A phenylalanine, set between an arginine and a threonine on one strand, marks this site on the NERD domain-containing protein from Acidihalobacter. The binder is a 64-residue miniprotein. All structures and effects on binding described here are inferred by computation, not observed.

Target sequence: MYRKHYAPWFGNLATMTACLFAGTLMLAEWSLGNTSEMTPVYGGALLLVAWYAYRQYVRRAYGKVVERRAQRALKRAAAHTHWQARFNVPCASGGDIDALLIGADGRRVSVEIKSWSGLRVARGQLVKLNGKPPFGDPIGQALREGQSTGAWPLLWLPAAGRRGRFTYRGVMIVMGDASYLMQVLGRY

Starting binder: MLRVDARRFYALGEDENGNYWIEYEDRDGKPQTLYTDREGAKEVIESFISQGVPVSPVTLAFLR

Predicted complex (target, then binder):
């Protein structure tokens, strides 16, 4: 088994495990009275690093689970429509497009899947439901993927709590399950 | 015809209840939100186009 087959979030798991173990050992040695008074400071710092690595691992693992479930659901939903779905399509800009939908009329839609609970527009800016900007540049990513495939850029949030759709800077954003996404695309 | 004066168009969307909303910047540069139905949204977007406000082809397809 090659290390390359593990998602990048396995590095966070390894970091969490190492820092948890080392931090716990340092606190245990300090409690036994055999170490300097700085030992619990360093042990505590390692446990904080472990906590941050754990948080990153959970976030990335959740995102991959949501993405894979969404692709399976989209494949199933698209099978009952005129849309052909291709998944993990290589992109000229590097990386993979999560899904490419090709309609019977030749219309192409490039789909980028995000695990976020929702997006909205506030004062002209795209934000998550908590008011903070989404990580990275999802609009720029969607636009580049659409350009590379001659497709309409679409950002899909299958884990969103409420159904909705909107356009922002030339990207269609769809919040809802795969059947809702196919319903939205059927209107176009 | 519904006329809405704007400097910029930000977003056009449909909520889960079928209500349309438009986020735009008015003449004074203040962000505004307008709620309407589909036909009203078409009129507002046509008004933006007539004023020279950039509107993407994806937005036009959204309203078809």
């Amino acid at each position: 088994m090659y290390r390359k087959h593990y998602a990048p979030w396995f590095g966070n798991l390894a970091t969490m495990t190492a820092c948890l173990f080392a931090g716990t050992l340092m606190l245990a040695e300090w409690s036994l009275g055999n170490t300097s008074e700085m030992t619990p400071v360093y042990g505590g710092a390692l446990l904080l690093v472990a906590w941050y690595a754990y948080r990153q691992y959970v976030r990335r693992a959740y995102g991959k689970v949501v993405e894979r479930r969404a692709q399976r659901a989209l494949k199933r939903a698209a099978a009952h429509t005129h849309w052909q779905a291709r998944f993990n399509v290589p992109c000229a800009s590097g990386g993979d497009i999560d899904a490419l939908l090709i309609g019977a009329d030749g219309r192409r839609v490039s789909v980028e899947i995000k695990s976020w609970s929702g997006l909205r527009v506030a004062r002209g800016q795209l934000v998550k439901l908590n008011g903070k900007p989404p990580f990275g540049d999802p609009i720029g990513q969607a636009l580049r993927e659409g350009q590379s495939t001659g497709a309409w850029p679409l950002l899909w949030l299958p884990a969103a709590g409420r159904r909705g759709r909107f356009t922002y800077r030339g990207v269609m954003i769809v919040m809802g399950d795969a059947s809702y996404l196919m319903q939205v695309l059927g209107r176009y | 015809m519904l006329r809405v004066d704007a400097r910029r168009f930000y977003a056009l969307g449909e909520d889960e209840n079928g209500n349309y909303w438009i986020e735009y910047e008015d003449r004074d540069g203040k962000p505004q939100t307008l709620y309407t139905d589909r036909e009203g949204a078409k009129e507002v977007i046509e008004s933006f186009i007539s004023q020279g406000v950039p509107v993407s082809p994806v937005t036009l397809a959204f309203l078809r």

Residues numbered above 100 belong to the target, and the rest to the binder. Each trial alters the parent sequence, meaning the best design so far.

## Trial 1: A61F

Ala61, in the binder's second helix, rests against the target's Trp152 and Tyr188. What does an aromatic ring do here?

Predicted affinity is about the same, so the parent sequence stays. Phe61 keeps Tyr188 but exchanges Trp152 for Arg107, perhaps an even trade.

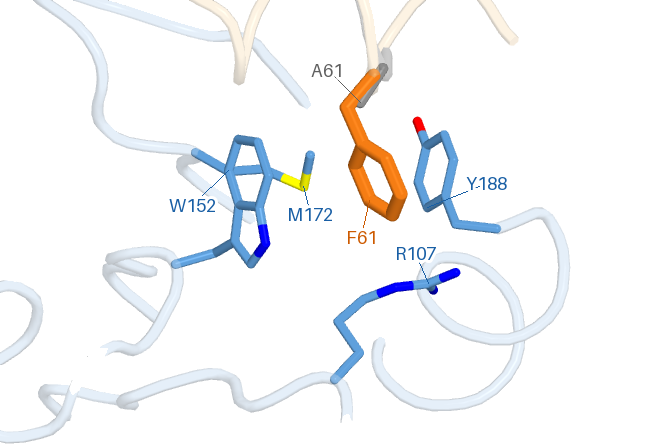
A61F near Arg107, Trp152 and Tyr188, with the old side chain gray, the new one orange and target residues blue. Here and below, any dashes link polar atoms that lie close in one sampled model; only those that persist from model to model count as bonds in the text.

## Trial 2: A11N

Ala11, on the binder's first strand, touches Val121. How does a polar amide fare in its place?

The substitution is computed to be strongly unfavorable and is dropped. No reliable bound arrangement emerges, so any reason is tentative, but asparagine may be too large and polar for this spot.

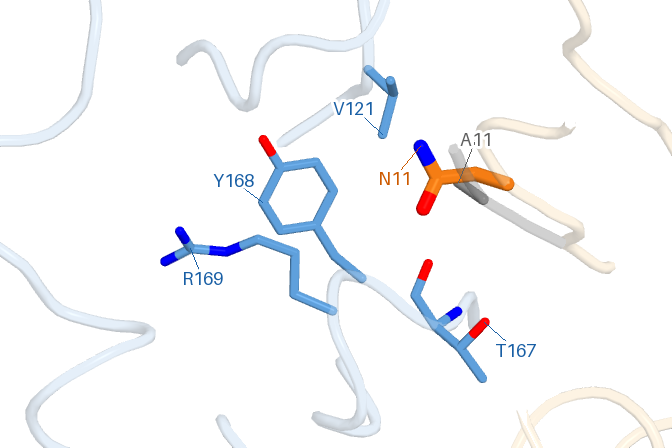
A11N with the target's Val121, Thr167, Tyr168 and Arg169.

## Trial 3: S56D

Ser56, in a binder loop, only grazes Gly170. What follows from making it acidic?

Predicted affinity is higher, and S56D joins the parent sequence. Asp56 sits more closely against Gly170, and Leu12 gains another hydrogen bond to Thr167. Negative charge may suit this arginine-rich surface, although no new salt bridge appears.

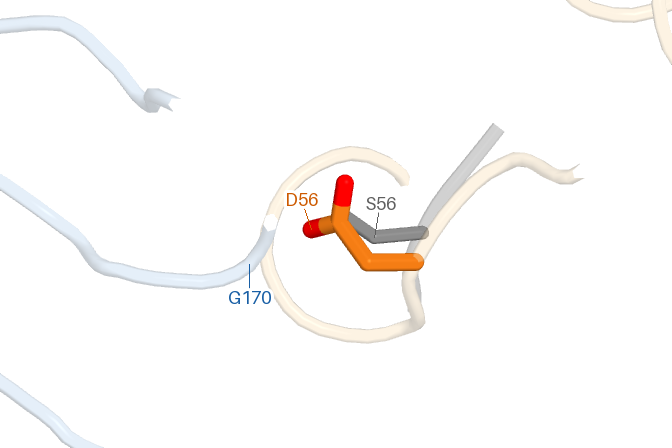
S56D beside the target's Gly170.

## Trial 4: A61R

Ala61 now touches Trp152, with the target's Arg107 nearby. What happens with arginine here?

This substitution is computed to be favorable and is carried forward. Arg61 lies against Arg107, Trp152 and Tyr188, and hydrogen-bonds to the Tyr188 backbone. That bond and the long side chain's packing seem to outweigh repulsion from Arg107.

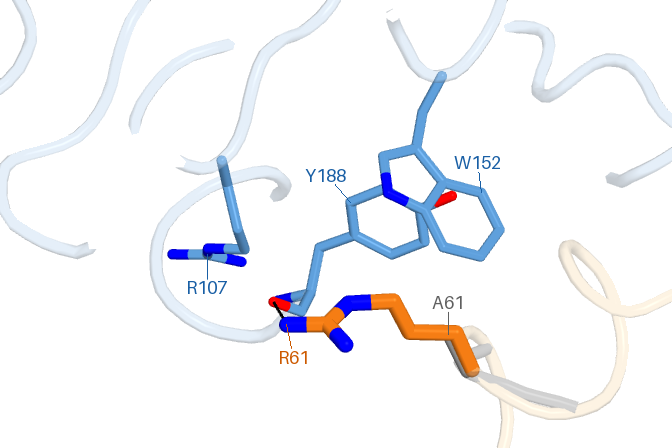
A61R among the target's Arg107, Trp152 and Tyr188.

## Trial 5: L12H

Leu12, on the first strand, hydrogen-bonds through its backbone to Thr167. Does the identity of its side chain matter?

With histidine, predicted affinity is much lower, and leucine stays. His12 keeps the backbone pairing but loses the additional bond to Thr167, while Phe62 leaves Phe166. Leucine may help position the strand against the neighboring helix.

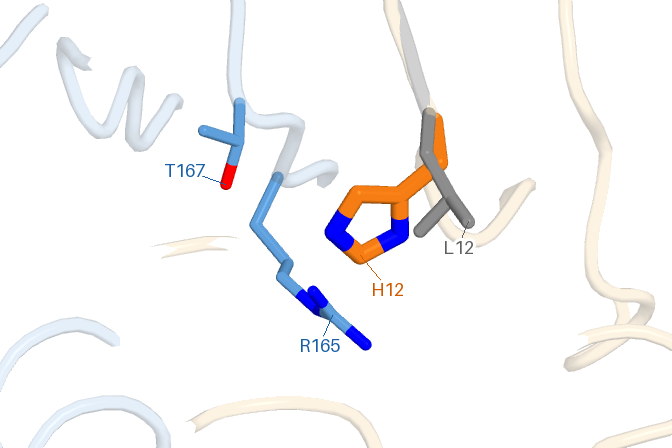
L12H with the target's Arg165 and Thr167.

## Trial 6: G13W

Gly13, next along the strand, makes only faint contact with Arg165 and Phe166. What comes of adding a large ring?

It is computed to be highly unfavorable, so glycine remains. Trp13 reaches Arg120, Phe166 and Met175, but Trp21 loses Phe166 and Leu12 loses a bond to Thr167. The added bulk probably displaces existing contacts.

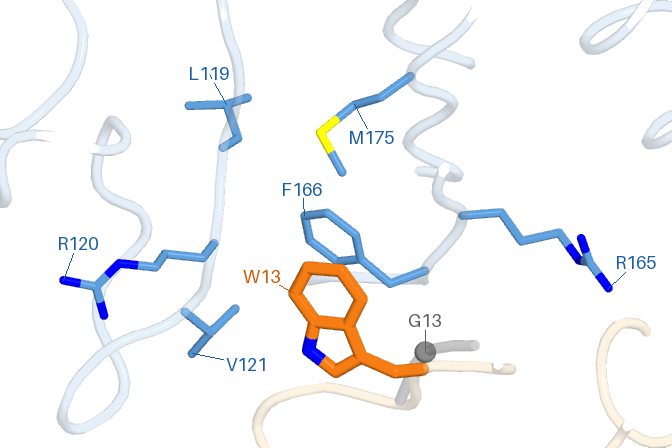
G13W near the target's Arg120, Val121, Arg165, Phe166 and Met175.

## Trial 7: A11M

Ala11 touches Val121 and Tyr168 in the current parent sequence. How does a longer nonpolar side chain compare?

Predicted affinity is lower, and the substitution is set aside. Met11 contacts Val121 and Phe166, while Trp21 comes away from Phe166. Taken with the asparagine result, this suggests that position 11 needs to be small.

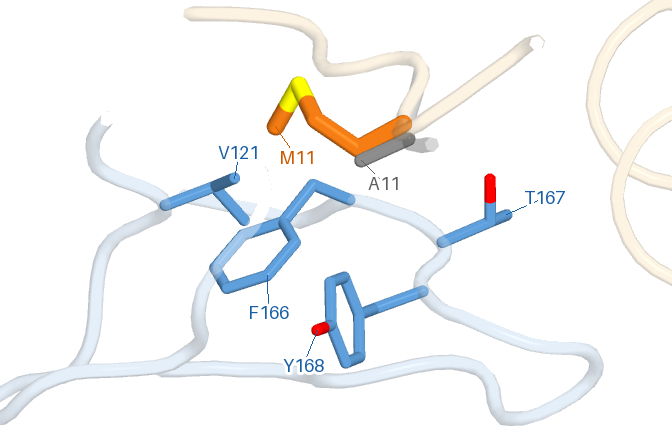
A11M with the target's Val121, Phe166, Thr167 and Tyr168.

## Trial 8: Y10N

Tyr10, on the first strand, leans on Gly124 in a target loop. What is the effect of swapping its ring for an amide?

Predicted affinity is essentially unchanged, and tyrosine is retained. Asn10 pairs its backbone with Arg169, and Glu23 hydrogen-bonds to the Gly124 backbone, which may offset the missing ring.

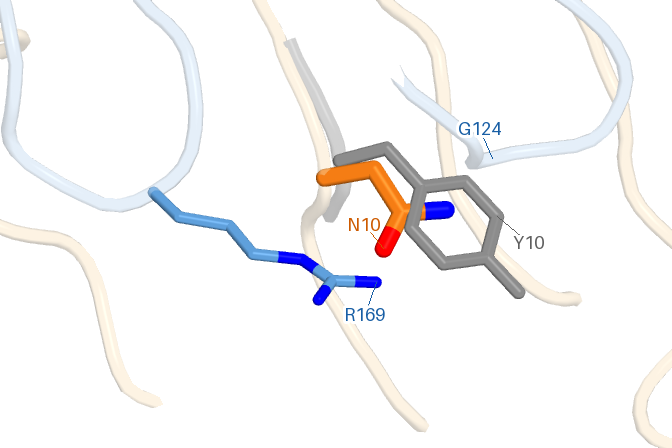
Y10N with the target's Gly124 and Arg169.

## Trial 9: F62M

Phe62, in the second helix, contacts Arg165, Phe166, Thr167 and Met172. How does methionine do here?

F62M is computed to be favorable and enters the parent sequence. Met62 keeps all of these partners except Phe166. The contacts alone do not explain the gain, though a flexible side chain may fit more easily against the strand.

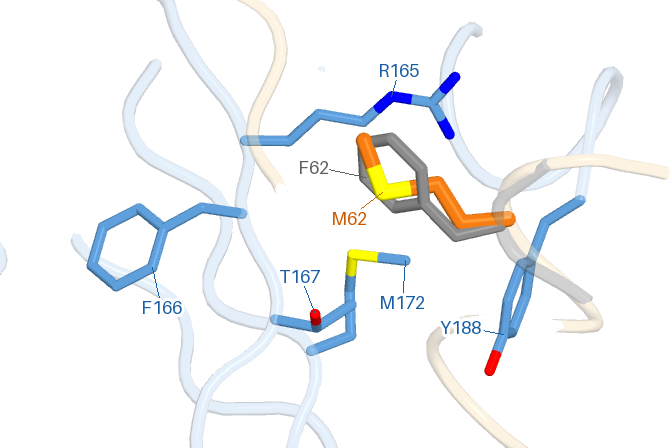
F62M among the target's Arg165, Phe166, Thr167, Met172 and Tyr188.

## Trial 10: R61F

Arg61 touches Arg107, Trp152 and Tyr188, and bonds to the Tyr188 backbone. What if phenylalanine replaces it, removing the positive charge beside Arg107?

Predicted affinity is far lower, so arginine stays. Phe61 still meets both aromatic residues but cannot make the hydrogen bond, and Met62 loses Met172. Since phenylalanine only matched alanine earlier, arginine's polar tip probably matters more than bulk.

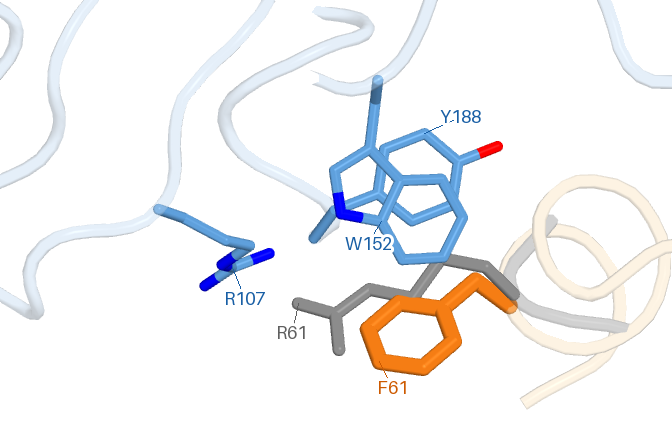
R61F with the target's Arg107, Trp152 and Tyr188.

## Trial 11: E16D

Glu16, in a binder loop, lies along Arg162 and Arg163, forming a salt bridge with the former and a backbone hydrogen bond with the latter. How does a shorter acid compare?

Aspartate is computed to be unfavorable and is not kept. Asp16 hardly reaches either arginine, suggesting that the charge needs glutamate's extra length.

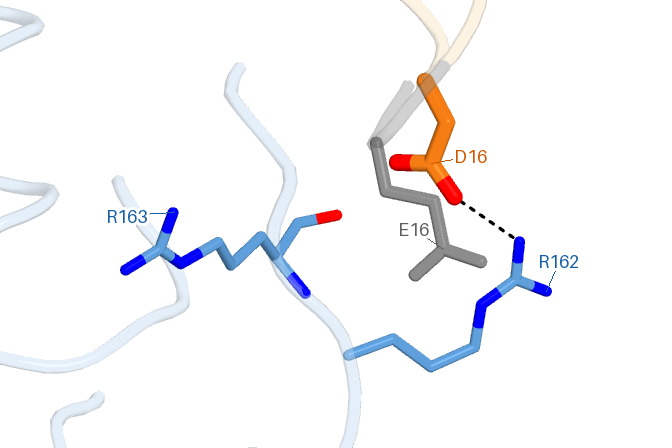
E16D beside the target's Arg162 and Arg163.

## Trial 12: E14Q

Glu14, on the first strand, pairs its backbone with Arg165 and forms salt bridges with Arg165 and Arg187. What does a neutral side chain of similar shape do?

Predicted affinity is lower with glutamine, so Glu14 remains. Gln14 keeps the backbone pairing and hydrogen-bonds to Arg165, but both salt bridges disappear. The charge itself appears to count.

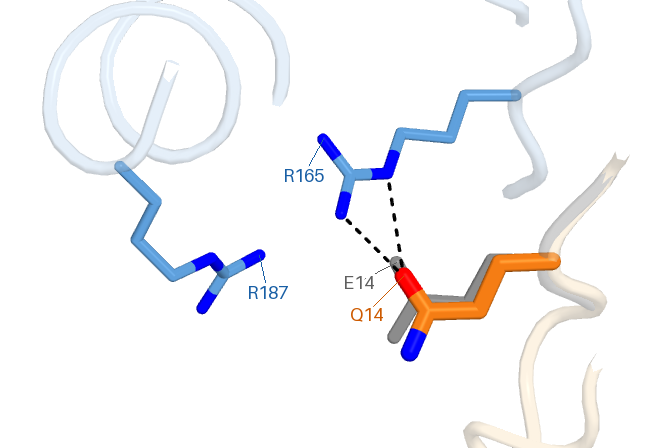
E14Q with the target's Arg165 and Arg187.

## Trial 13: W21L

Trp21, on the binder's second strand, rests on Phe166. How does a smaller hydrophobic residue fare?

Leucine is computed to be very unfavorable, and the parent sequence stands. Leu21 has no consistent contact with the target. Tryptophan's broad ring is probably needed to reach and cover Phe166.

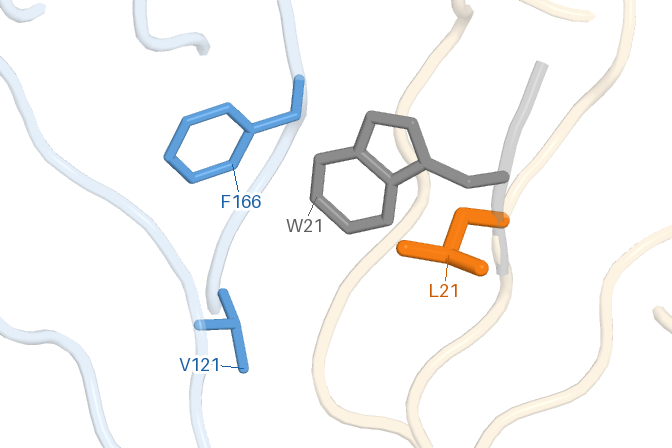
W21L near the target's Val121 and Phe166.

## Trial 14: Y10E

Tyr10 still touches Gly124, with Arg169 close by. What happens when it becomes an acid?

Predicted affinity is lower, and the substitution is discarded. Glu10 gains a salt bridge and backbone pairing with Arg169, but Glu16 loses its packing against Arg163, and Val58 leaves Gly170. Asparagine was tolerated, so a shift in the binder's seating is a likelier cause than the absent ring.

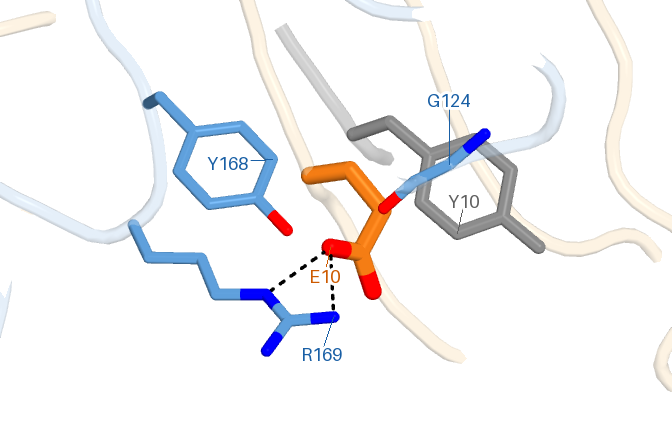
Y10E with the target's Gly124, Tyr168 and Arg169.

## Trial 15: T59I

Thr59, in the second helix, touches Thr167 and hydrogen-bonds to it. What does isoleucine, also branched but nonpolar, do here?

The substitution is computed to be markedly unfavorable, so threonine stays. Ile59 still touches Thr167 but has no hydroxyl to bond with it, probably leaving a polar group unsatisfied. Pro57 also loses Trp152.

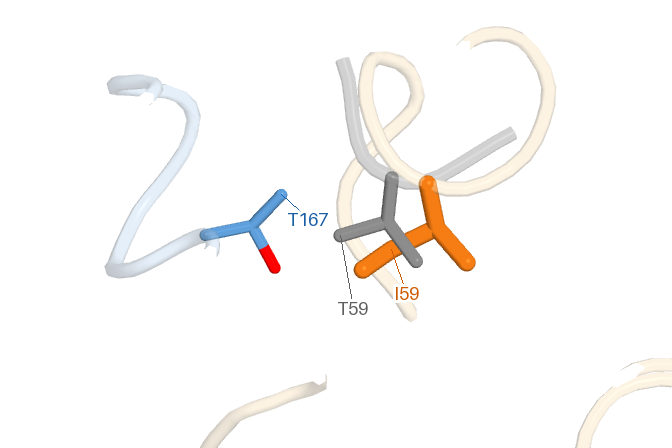
T59I beside the target's Thr167.

## The resulting design

The best design carries S56D/A61R/F62M. Its predicted affinity is much higher than that of the starting binder, and its interface is modelled with confidence.

Final binder: MLRVDARRFYALGEDENGNYWIEYEDRDGKPQTLYTDREGAKEVIESFISQGVPVDPVTLRMLR

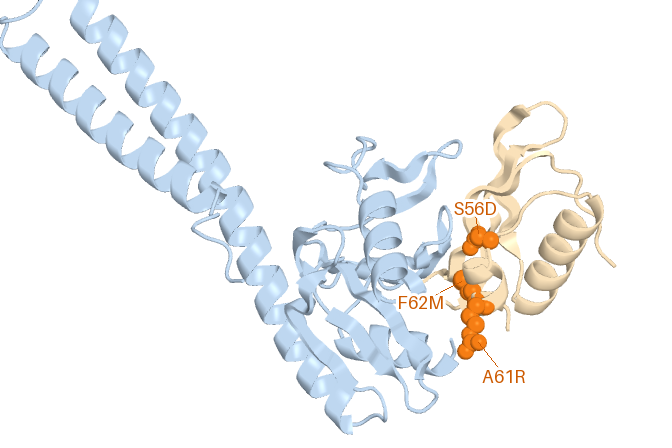
The final complex, with the target pale blue, the binder pale orange and the side chains that differ from the start as orange spheres.

## What this target wants

The predictions favor a binder strand that pairs with the target's Arg165 and Thr167, with small residues at positions 11 and 13, leucine at 12, and the neighboring Trp21 covering Phe166. They favor glutamate at 14 and 16, supplying both charge and reach toward Arg165, Arg187 and Arg162.

In and just before the second helix, the preferred side chains are aspartate at 56 beside Gly170, a hydroxyl at 59 for Thr167, arginine at 61 for Trp152 and the Tyr188 backbone, and flexible methionine at 62 against Met172.

The predictions argue against crowding positions 11 and 13, putting histidine at 12, shrinking Trp21, shortening Glu16, neutralizing Glu14, or making 59 or 61 nonpolar. Position 10 accepts tyrosine or asparagine but disfavors glutamate, so a nearby arginine alone does not justify adding an acid.